The starting design is a 64-residue helical minibinder set against a CheY-like chemotaxis protein from Paraburkholderia.

Target sequence: MEPGTDIQGRRVLIVEDDFVVAQALCGLIEDAGAKVIGPIGWLDEALAYVRSNEDKFDSAVLDVNLHGEKSYAIADWLVERNVRFVFTTGYGADALDPAYASYPRCEKPFDPHVLFRAIASRAP

Starting design: MLSPREVLERLREQYGEQGIEMIRRIARGSEPAREKRVELIEYLRRKYGFSYEQARAVLEVARQ

Predicted starting complex, target first:
């Protein structure tokens, strides 16, 4: 196991609008010994969830685009509460707004080492 | 019209082996919830404009 990729025992919120991608994420995360929260595919549902359930998860995997809407409001909420997360981008790099370009990201299809390293550490 | 094998190949191209393996797990019923198979069928119907039977045919090939 590479250093900093152990997510065993984590509770990972998945925000992803594509059924196949969401299921692939669930499999990767569960196979690594973590619990999946979600997946949630709509921006407004994900916002409502994080605001009412902040004690239920400790990290997140966050699709940049949710049915054509950017997920930045969720990222802002996560940053404010010091929750580790990784953006996921589509096949071919989705452009991130420069204000968000410094956050971790992982292209689809996922490299488990990149994905897990992004969420395994406690928030900086 | 795409055959079931052609659909699975397009899904492999789009999602890689990770996605195909998850599709096969769902099709084989190795997950305990039958709701995932229903969702996969509806996903395929929306994505390709399939009838229920056409989407089920993809799952049958994926089970193999």
């Amino acid at each position: 196991m590479e250093p900093g990729t152990d997510i065993q025992g984590r509770r990972v919120l998945i925000v992803e609008d594509d059924f196949v991608v969401a299921q692939a994420l669930c499999g990767l995360i569960e196979d690594a010994g973590a619990k999946v929260i979600g997946p949630i595919g709509w921006l407004d549902e994900a916002l409502a969830y994080v605001r009412s359930n902040e004690d239920k998860f400790d990290s997140a995997v966050l699709d940049v685009n949710l049915h054509g809407e950017k997920s930045y409001a969720i990222a802002d909420w996560l940053v404010e509460r010091n929750v580790r997360f990784v953006f996921t981008t589509g096949y071919g790099a989705d452009a991130l707004d420069p204000a968000y370009a410094s956050y971790p990201r992982c292209e689809k299809p996922f490299d488990p080492h990149v994905l897990f390293r992004a969420i395994a550490s406690r928030a900086p | 019209m795409l055959s079931p094998r052609e659909v699975l190949e397009r899904l492999r191209e789009q999602y890689g082996e990770q996605g195909i393996e998850m599709i096969r797990r769902i099709a084989r019923g190795s997950e305990p919830a039958r709701e995932k198979r229903v969702e996969l069928i509806e996903y395929l119907r929306r994505k390709y404009g399939f009838s229920y039977e056409q989407a089920r045919a993809v799952l049958e090939v994926a089970r193999q």

Three binder helices meet the target. From the first, Gln14 lies against target Tyr91, while Tyr15 hydrogen-bonds to target Asp18 and rests on Val20 and Val21. From the second, Gln18 reaches target Phe110, and Met22, Ile23 and Ile26 cover the target helix bearing Phe19, Val20, Gln23 and Ala24. From the third, Glu39, Leu40 and Tyr43 gather around target Phe19.

All structures and binding outcomes here are computational estimates, and none has been measured. Each mutant carries one substitution and is compared with the incumbent, the best design up to that point.

## Mutant 1: Gly19Met

Introduced into this binder, glycine 19 to methionine is a predicted setback for binding. The glycine, in the second helix, only grazes target Val20. The methionine cannot be placed with confidence, so contacts offer no explanation, though a long side chain may crowd the target helix.

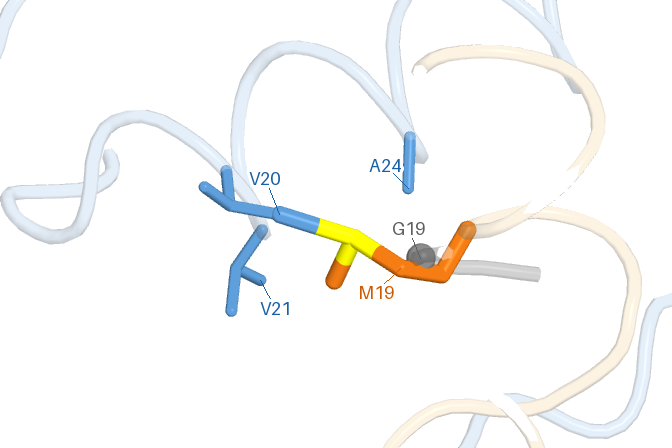
Glycine 19 to methionine near target Val20, Val21 and Ala24, with the old residue gray, the new one orange and the target blue. Dashes in these pictures mark polar contacts in a single prediction; the text counts only contacts that most of the models share.

## Mutant 2: Gln18Asp

Predicted binding after changing glutamine 18 to aspartate is worse than the incumbent's. The glutamine lies against target Phe110 and hydrogen-bonds to its backbone. The aspartate's placement is uncertain, but a charge may be poorly accommodated in these largely nonpolar surroundings.

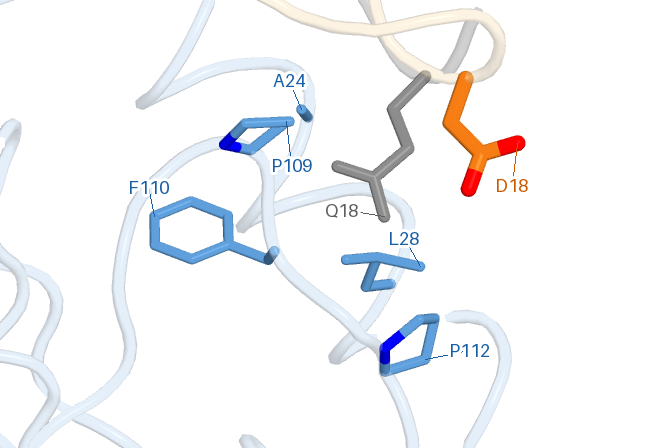
Glutamine 18 to aspartate, with target Ala24, Leu28, Pro109, Phe110 and Pro112.

## Mutant 3: Tyr15Met

Consider tyrosine 15 to methionine, which leaves predicted binding about the same. Methionine keeps the contacts with target Val20 and Val21 but cannot reproduce the hydrogen bond to Asp18. Binder Tyr43 now bonds to that aspartate and Met22 reaches target Gly27, which may compensate.

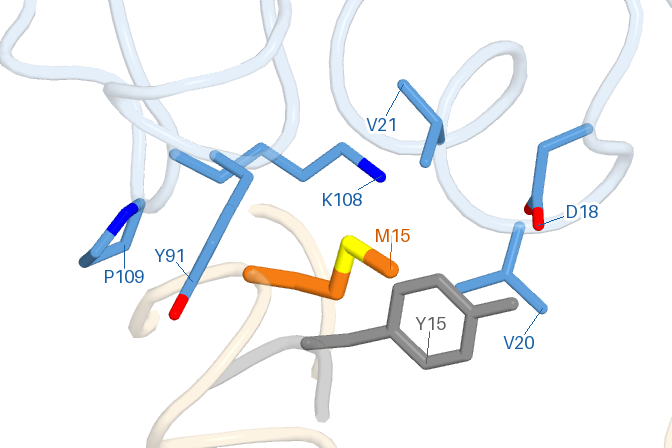
Tyrosine 15 to methionine, with nearby target residues including Asp18, Val20 and Val21.

## Mutant 4: Gln14Glu

Glutamine 14 to glutamate is a neutral change in the prediction. The original residue rests on target Tyr91 and makes a backbone hydrogen bond with it, whereas glutamate only brushes it. This contact appears to contribute little.

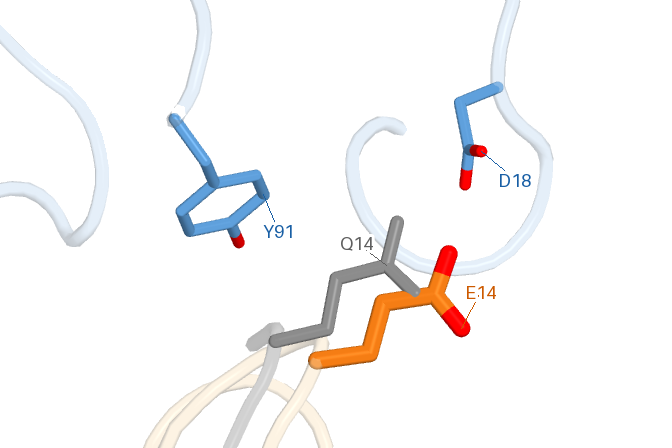
Glutamine 14 to glutamate, with target Asp18 and Tyr91.

## Mutant 5: Leu40Phe

With leucine 40 changed to phenylalanine, computed binding is on par with the incumbent's. Leucine sits against target Phe19. The new ring has no reliable modelled position, so the result says little about whether two aromatic rings could pair here.

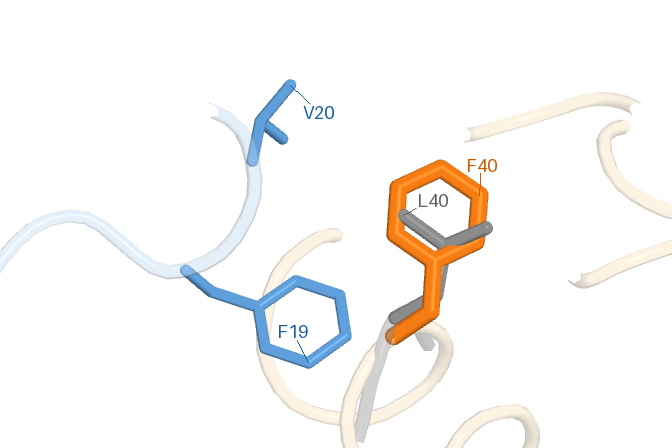
Leucine 40 to phenylalanine, with target Phe19 and Val20.

## Mutant 6: Met22Ala

Take methionine 22 to alanine, which helps predicted binding greatly. Both residues touch target Gln23 and Ala24, so the contacts alone do not explain the gain. Plausibly a methyl group fills the available space, letting the helices meet without having to accommodate a long, flexible chain. This mutant becomes the incumbent.

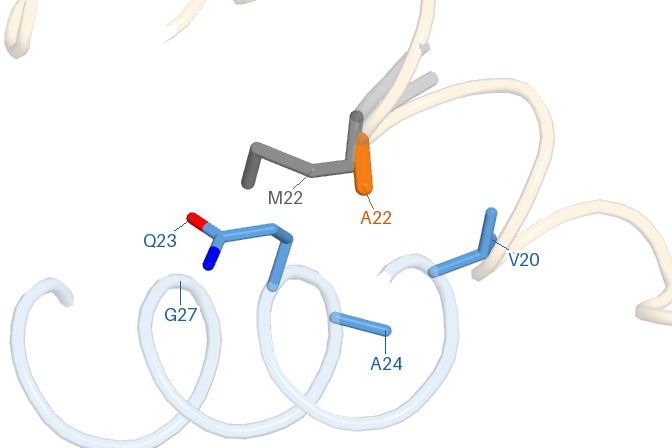
Methionine 22 to alanine, with target Val20, Gln23, Ala24 and Gly27.

## Mutant 7: Leu40Ile

Leucine 40 to isoleucine sets predicted binding back. Isoleucine still meets target Phe19, but binder Tyr43 loses its contact with that ring. The two isomers are similarly hydrophobic, which points to shape: branching next to the backbone, absent in both leucine and phenylalanine, may disturb the cluster.

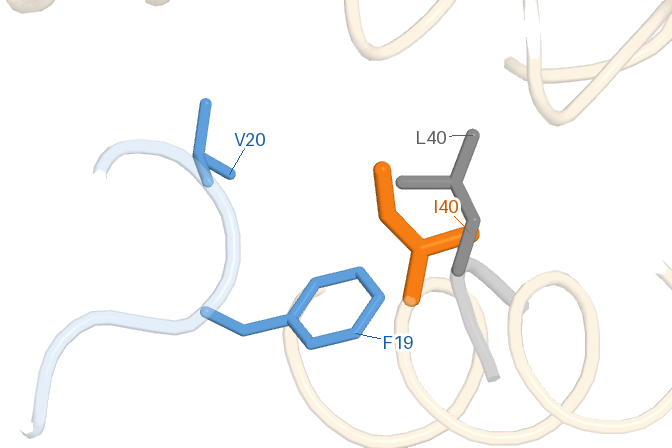
Leucine 40 to isoleucine, with target Phe19 and Val20.

## Mutant 8: Gly19Ala

Binding after the substitution of glycine 19 to alanine is predicted to be better than the incumbent's. Alanine only grazes target Val20 and Ala24, but its neighbors shift. Binder Tyr43 gains a hydrogen bond and packing with target Asp18, and Gln18 trades its packing against target Phe110 for Leu28. Binder Tyr15 and Ala22 lose touch with target Val20 and Ala24, respectively.

Alanine favors a helix more than glycine does, and may steady this one without the bulk of methionine. The incumbent now carries Ala19 and Ala22.

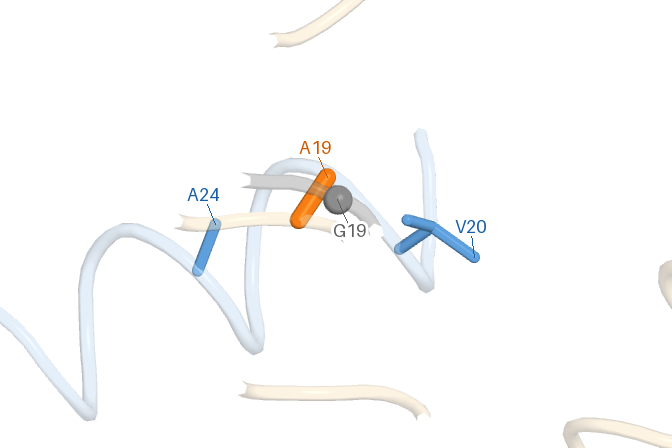
Glycine 19 to alanine, with target Val20 and Ala24.

## Mutant 9: Tyr43Leu

Now take tyrosine 43 to leucine, which hurts predicted binding severely. Tyrosine spans target Asp18, Phe19 and Val20 and hydrogen-bonds to the aspartate, while leucine reaches only Phe19. Binder Ile23 also loses target Val20, although Tyr15 regains it. Hydrophobicity alone apparently cannot replace a long ring with a polar tip.

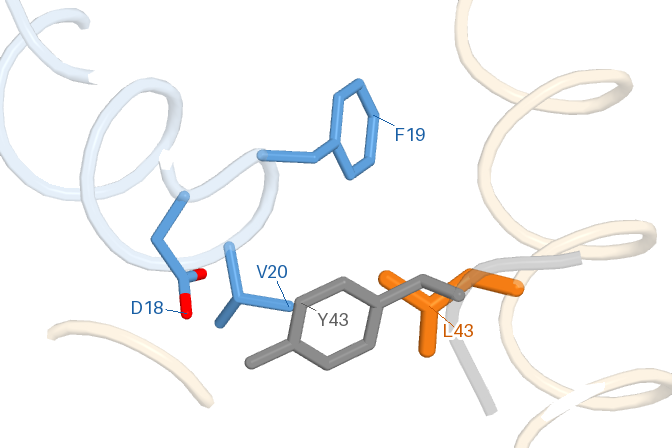
Tyrosine 43 to leucine, with target Asp18, Phe19 and Val20.

## Mutant 10: Gln18Ala

Glutamine 18 to alanine is a predicted improvement. It gives up the hydrogen bond to the backbone of target Phe110, keeps the contact with Leu28 and adds one with Ala24. Together with the aspartate result, this suggests that a small nonpolar group suits the patch better than a polar one. Ala18 joins Ala19 and Ala22 in the incumbent.

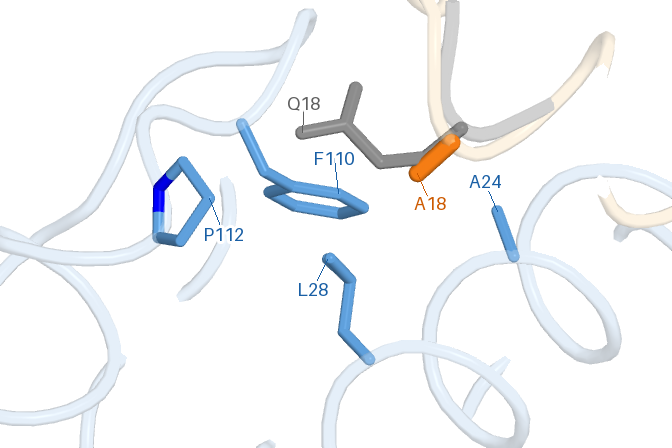
Glutamine 18 to alanine, with target Ala24, Leu28, Phe110 and Pro112.

## Mutant 11: Lys36Tyr

After lysine 36 is changed to tyrosine, modelled binding falls below the incumbent's. In the incumbent, this third-helix lysine lies along target Phe19 and Gln23 and hydrogen-bonds to the glutamine. Tyrosine retains only Phe19, perhaps because its rigid ring cannot direct the hydroxyl where the flexible lysine places its amino group.

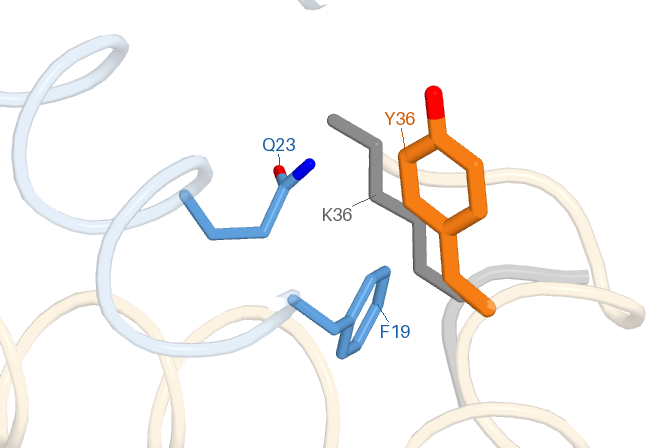
Lysine 36 to tyrosine, with target Phe19 and Gln23.

## Mutant 12: Glu39Gln

Consider glutamate 39 to glutamine, which makes no appreciable difference to predicted binding. The two side chains are alike in shape and both lean on target Phe19, so the negative charge seems dispensable.

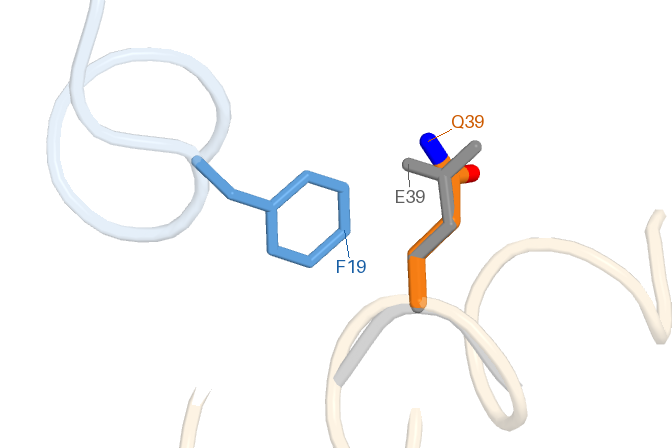
Glutamate 39 to glutamine, with target Phe19.

## Mutant 13: Gln14Leu

Introduced into the incumbent, glutamine 14 to leucine is computed to be neutral. Leucine leaves target Tyr91 and only skims Lys108 and Pro109, while binder Tyr15 loses its hydrogen bond to target Asp18. Neither lost interaction appears essential.

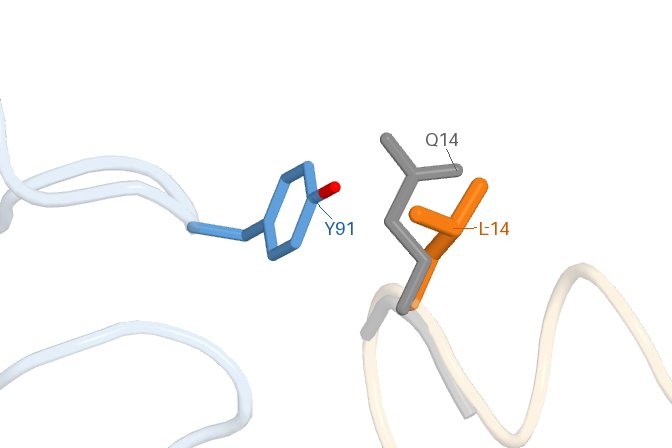
Glutamine 14 to leucine, with target Tyr91.

## Mutant 14: Tyr15Phe

Predicted binding after tyrosine 15 to phenylalanine roughly matches the incumbent's. Removing the hydroxyl eliminates the hydrogen bond to target Asp18, but the ring stays against Asp18 and Val21. As with methionine, nonpolar contact seems sufficient here.

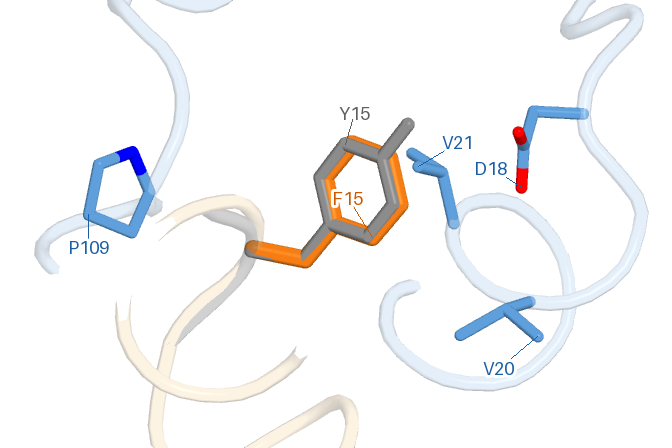
Tyrosine 15 to phenylalanine, with target Asp18, Val20, Val21 and Pro109.

## Mutant 15: Ala19Gly

Turn to alanine 19 to glycine, which weakens predicted binding sharply. Either residue makes only glancing contact with target Val20 and Ala24. With glycine, however, binder Ala18 loses target Ala24 and Tyr43 loses its hydrogen bond and packing with target Asp18, although Tyr15 recovers Val20. The reversal supports an indirect role for the methyl group in holding the interface in position.

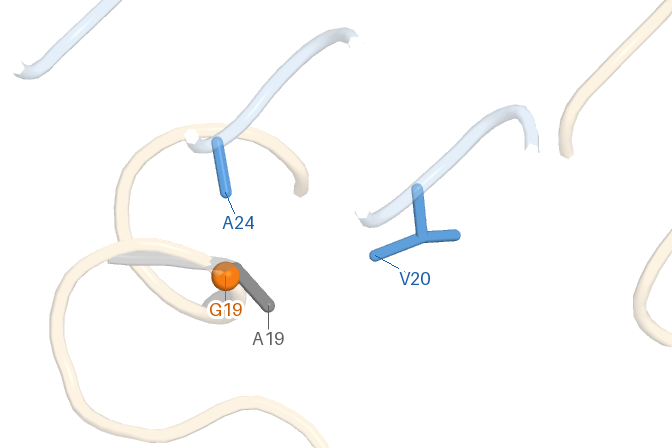
Alanine 19 to glycine, with target Val20 and Ala24.

## Mutant 16: Glu13Leu

Glutamate 13 to leucine is neutral for predicted binding. Both side chains lie at the fringe of the interface, scarcely reaching target Pro109, so the added hydrophobic surface has almost nothing to cover.

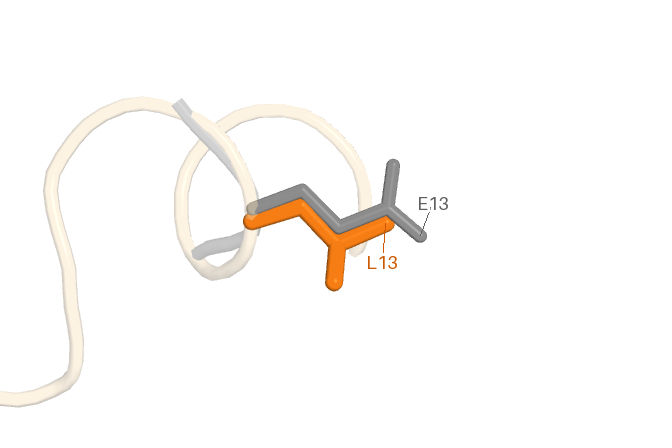
Glutamate 13 to leucine, with no target residue close enough to be drawn.

## Mutant 17: Tyr43Asn

With tyrosine 43 changed to asparagine, binding is expected to be worse than the incumbent's. Asparagine keeps the hydrogen bond to target Asp18 and the contact with Phe19, and binder Lys47 gains a salt bridge to Asp18. However, the ring's packing against target Asp18 and Val20 disappears, as do the hydrogen bonds from binder Tyr15 to Asp18 and from Lys36 to target Gln23. The loss is milder than with leucine, suggesting that both the polar tip and the ring contribute.

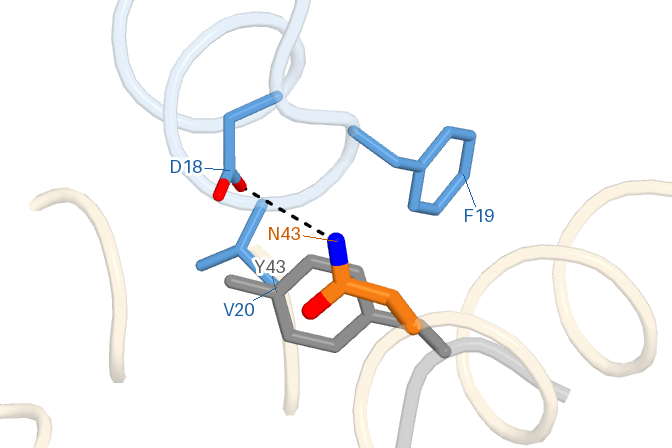
Tyrosine 43 to asparagine, with target Asp18, Phe19 and Val20.

## Mutant 18: Lys36Phe

Take lysine 36 to phenylalanine, which hurts predicted binding. Like tyrosine, it touches target Phe19 but gives up both the packing and the hydrogen bond with Gln23. That shared loss is the likely cost of either ring.

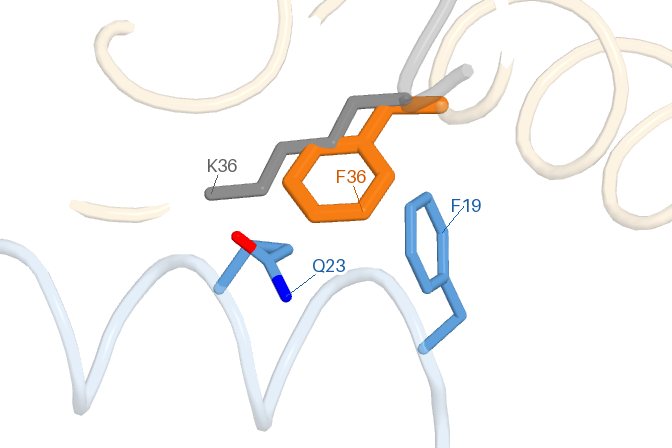
Lysine 36 to phenylalanine, with target Phe19 and Gln23.

## What the target asks of a binder

The best design carries three substitutions, all in the second helix: glutamine 18, glycine 19 and methionine 22, each to alanine. Its interface is modelled with confidence, and its predicted binding is far better than that of the starting design.

Final design: MLSPREVLERLREQYGEAAIEAIRRIARGSEPAREKRVELIEYLRRKYGFSYEQARAVLEVARQ

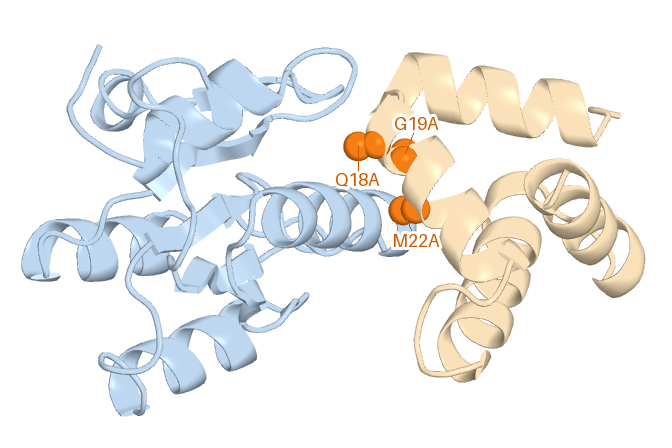
The final complex, with the target pale blue, the binder pale orange and the side chains that differ from the start as orange spheres.

The predictions favor small, nonpolar, helix-forming residues at binder positions 18, 19 and 22, facing the target helix that runs from Val20 to Leu28. They disfavor aspartate at 18, glycine or methionine at 19, and methionine at 22.

Around target Phe19, they favor longer side chains of particular shapes. Tyrosine at binder position 43 covers target Phe19 and Val20 while bonding to Asp18, and neither leucine nor asparagine replaces it. Lysine at 36 links target Phe19 and Gln23, where aromatic rings fare worse, and leucine at 40 is preferred to isoleucine. Binder Ile23 and Ile26 add nonpolar contacts and Arg25 forms a salt bridge with target Asp31, but their importance is untested.

Binder position 15 accepts methionine or phenylalanine against target Val21, and positions 13, 14 and 39 tolerate the substitutions tried without gain. Overall, the predictions favor a low-profile face on the binder's second helix, with the third helix enclosing target Phe19 and reaching its polar neighbors, Asp18 and Gln23.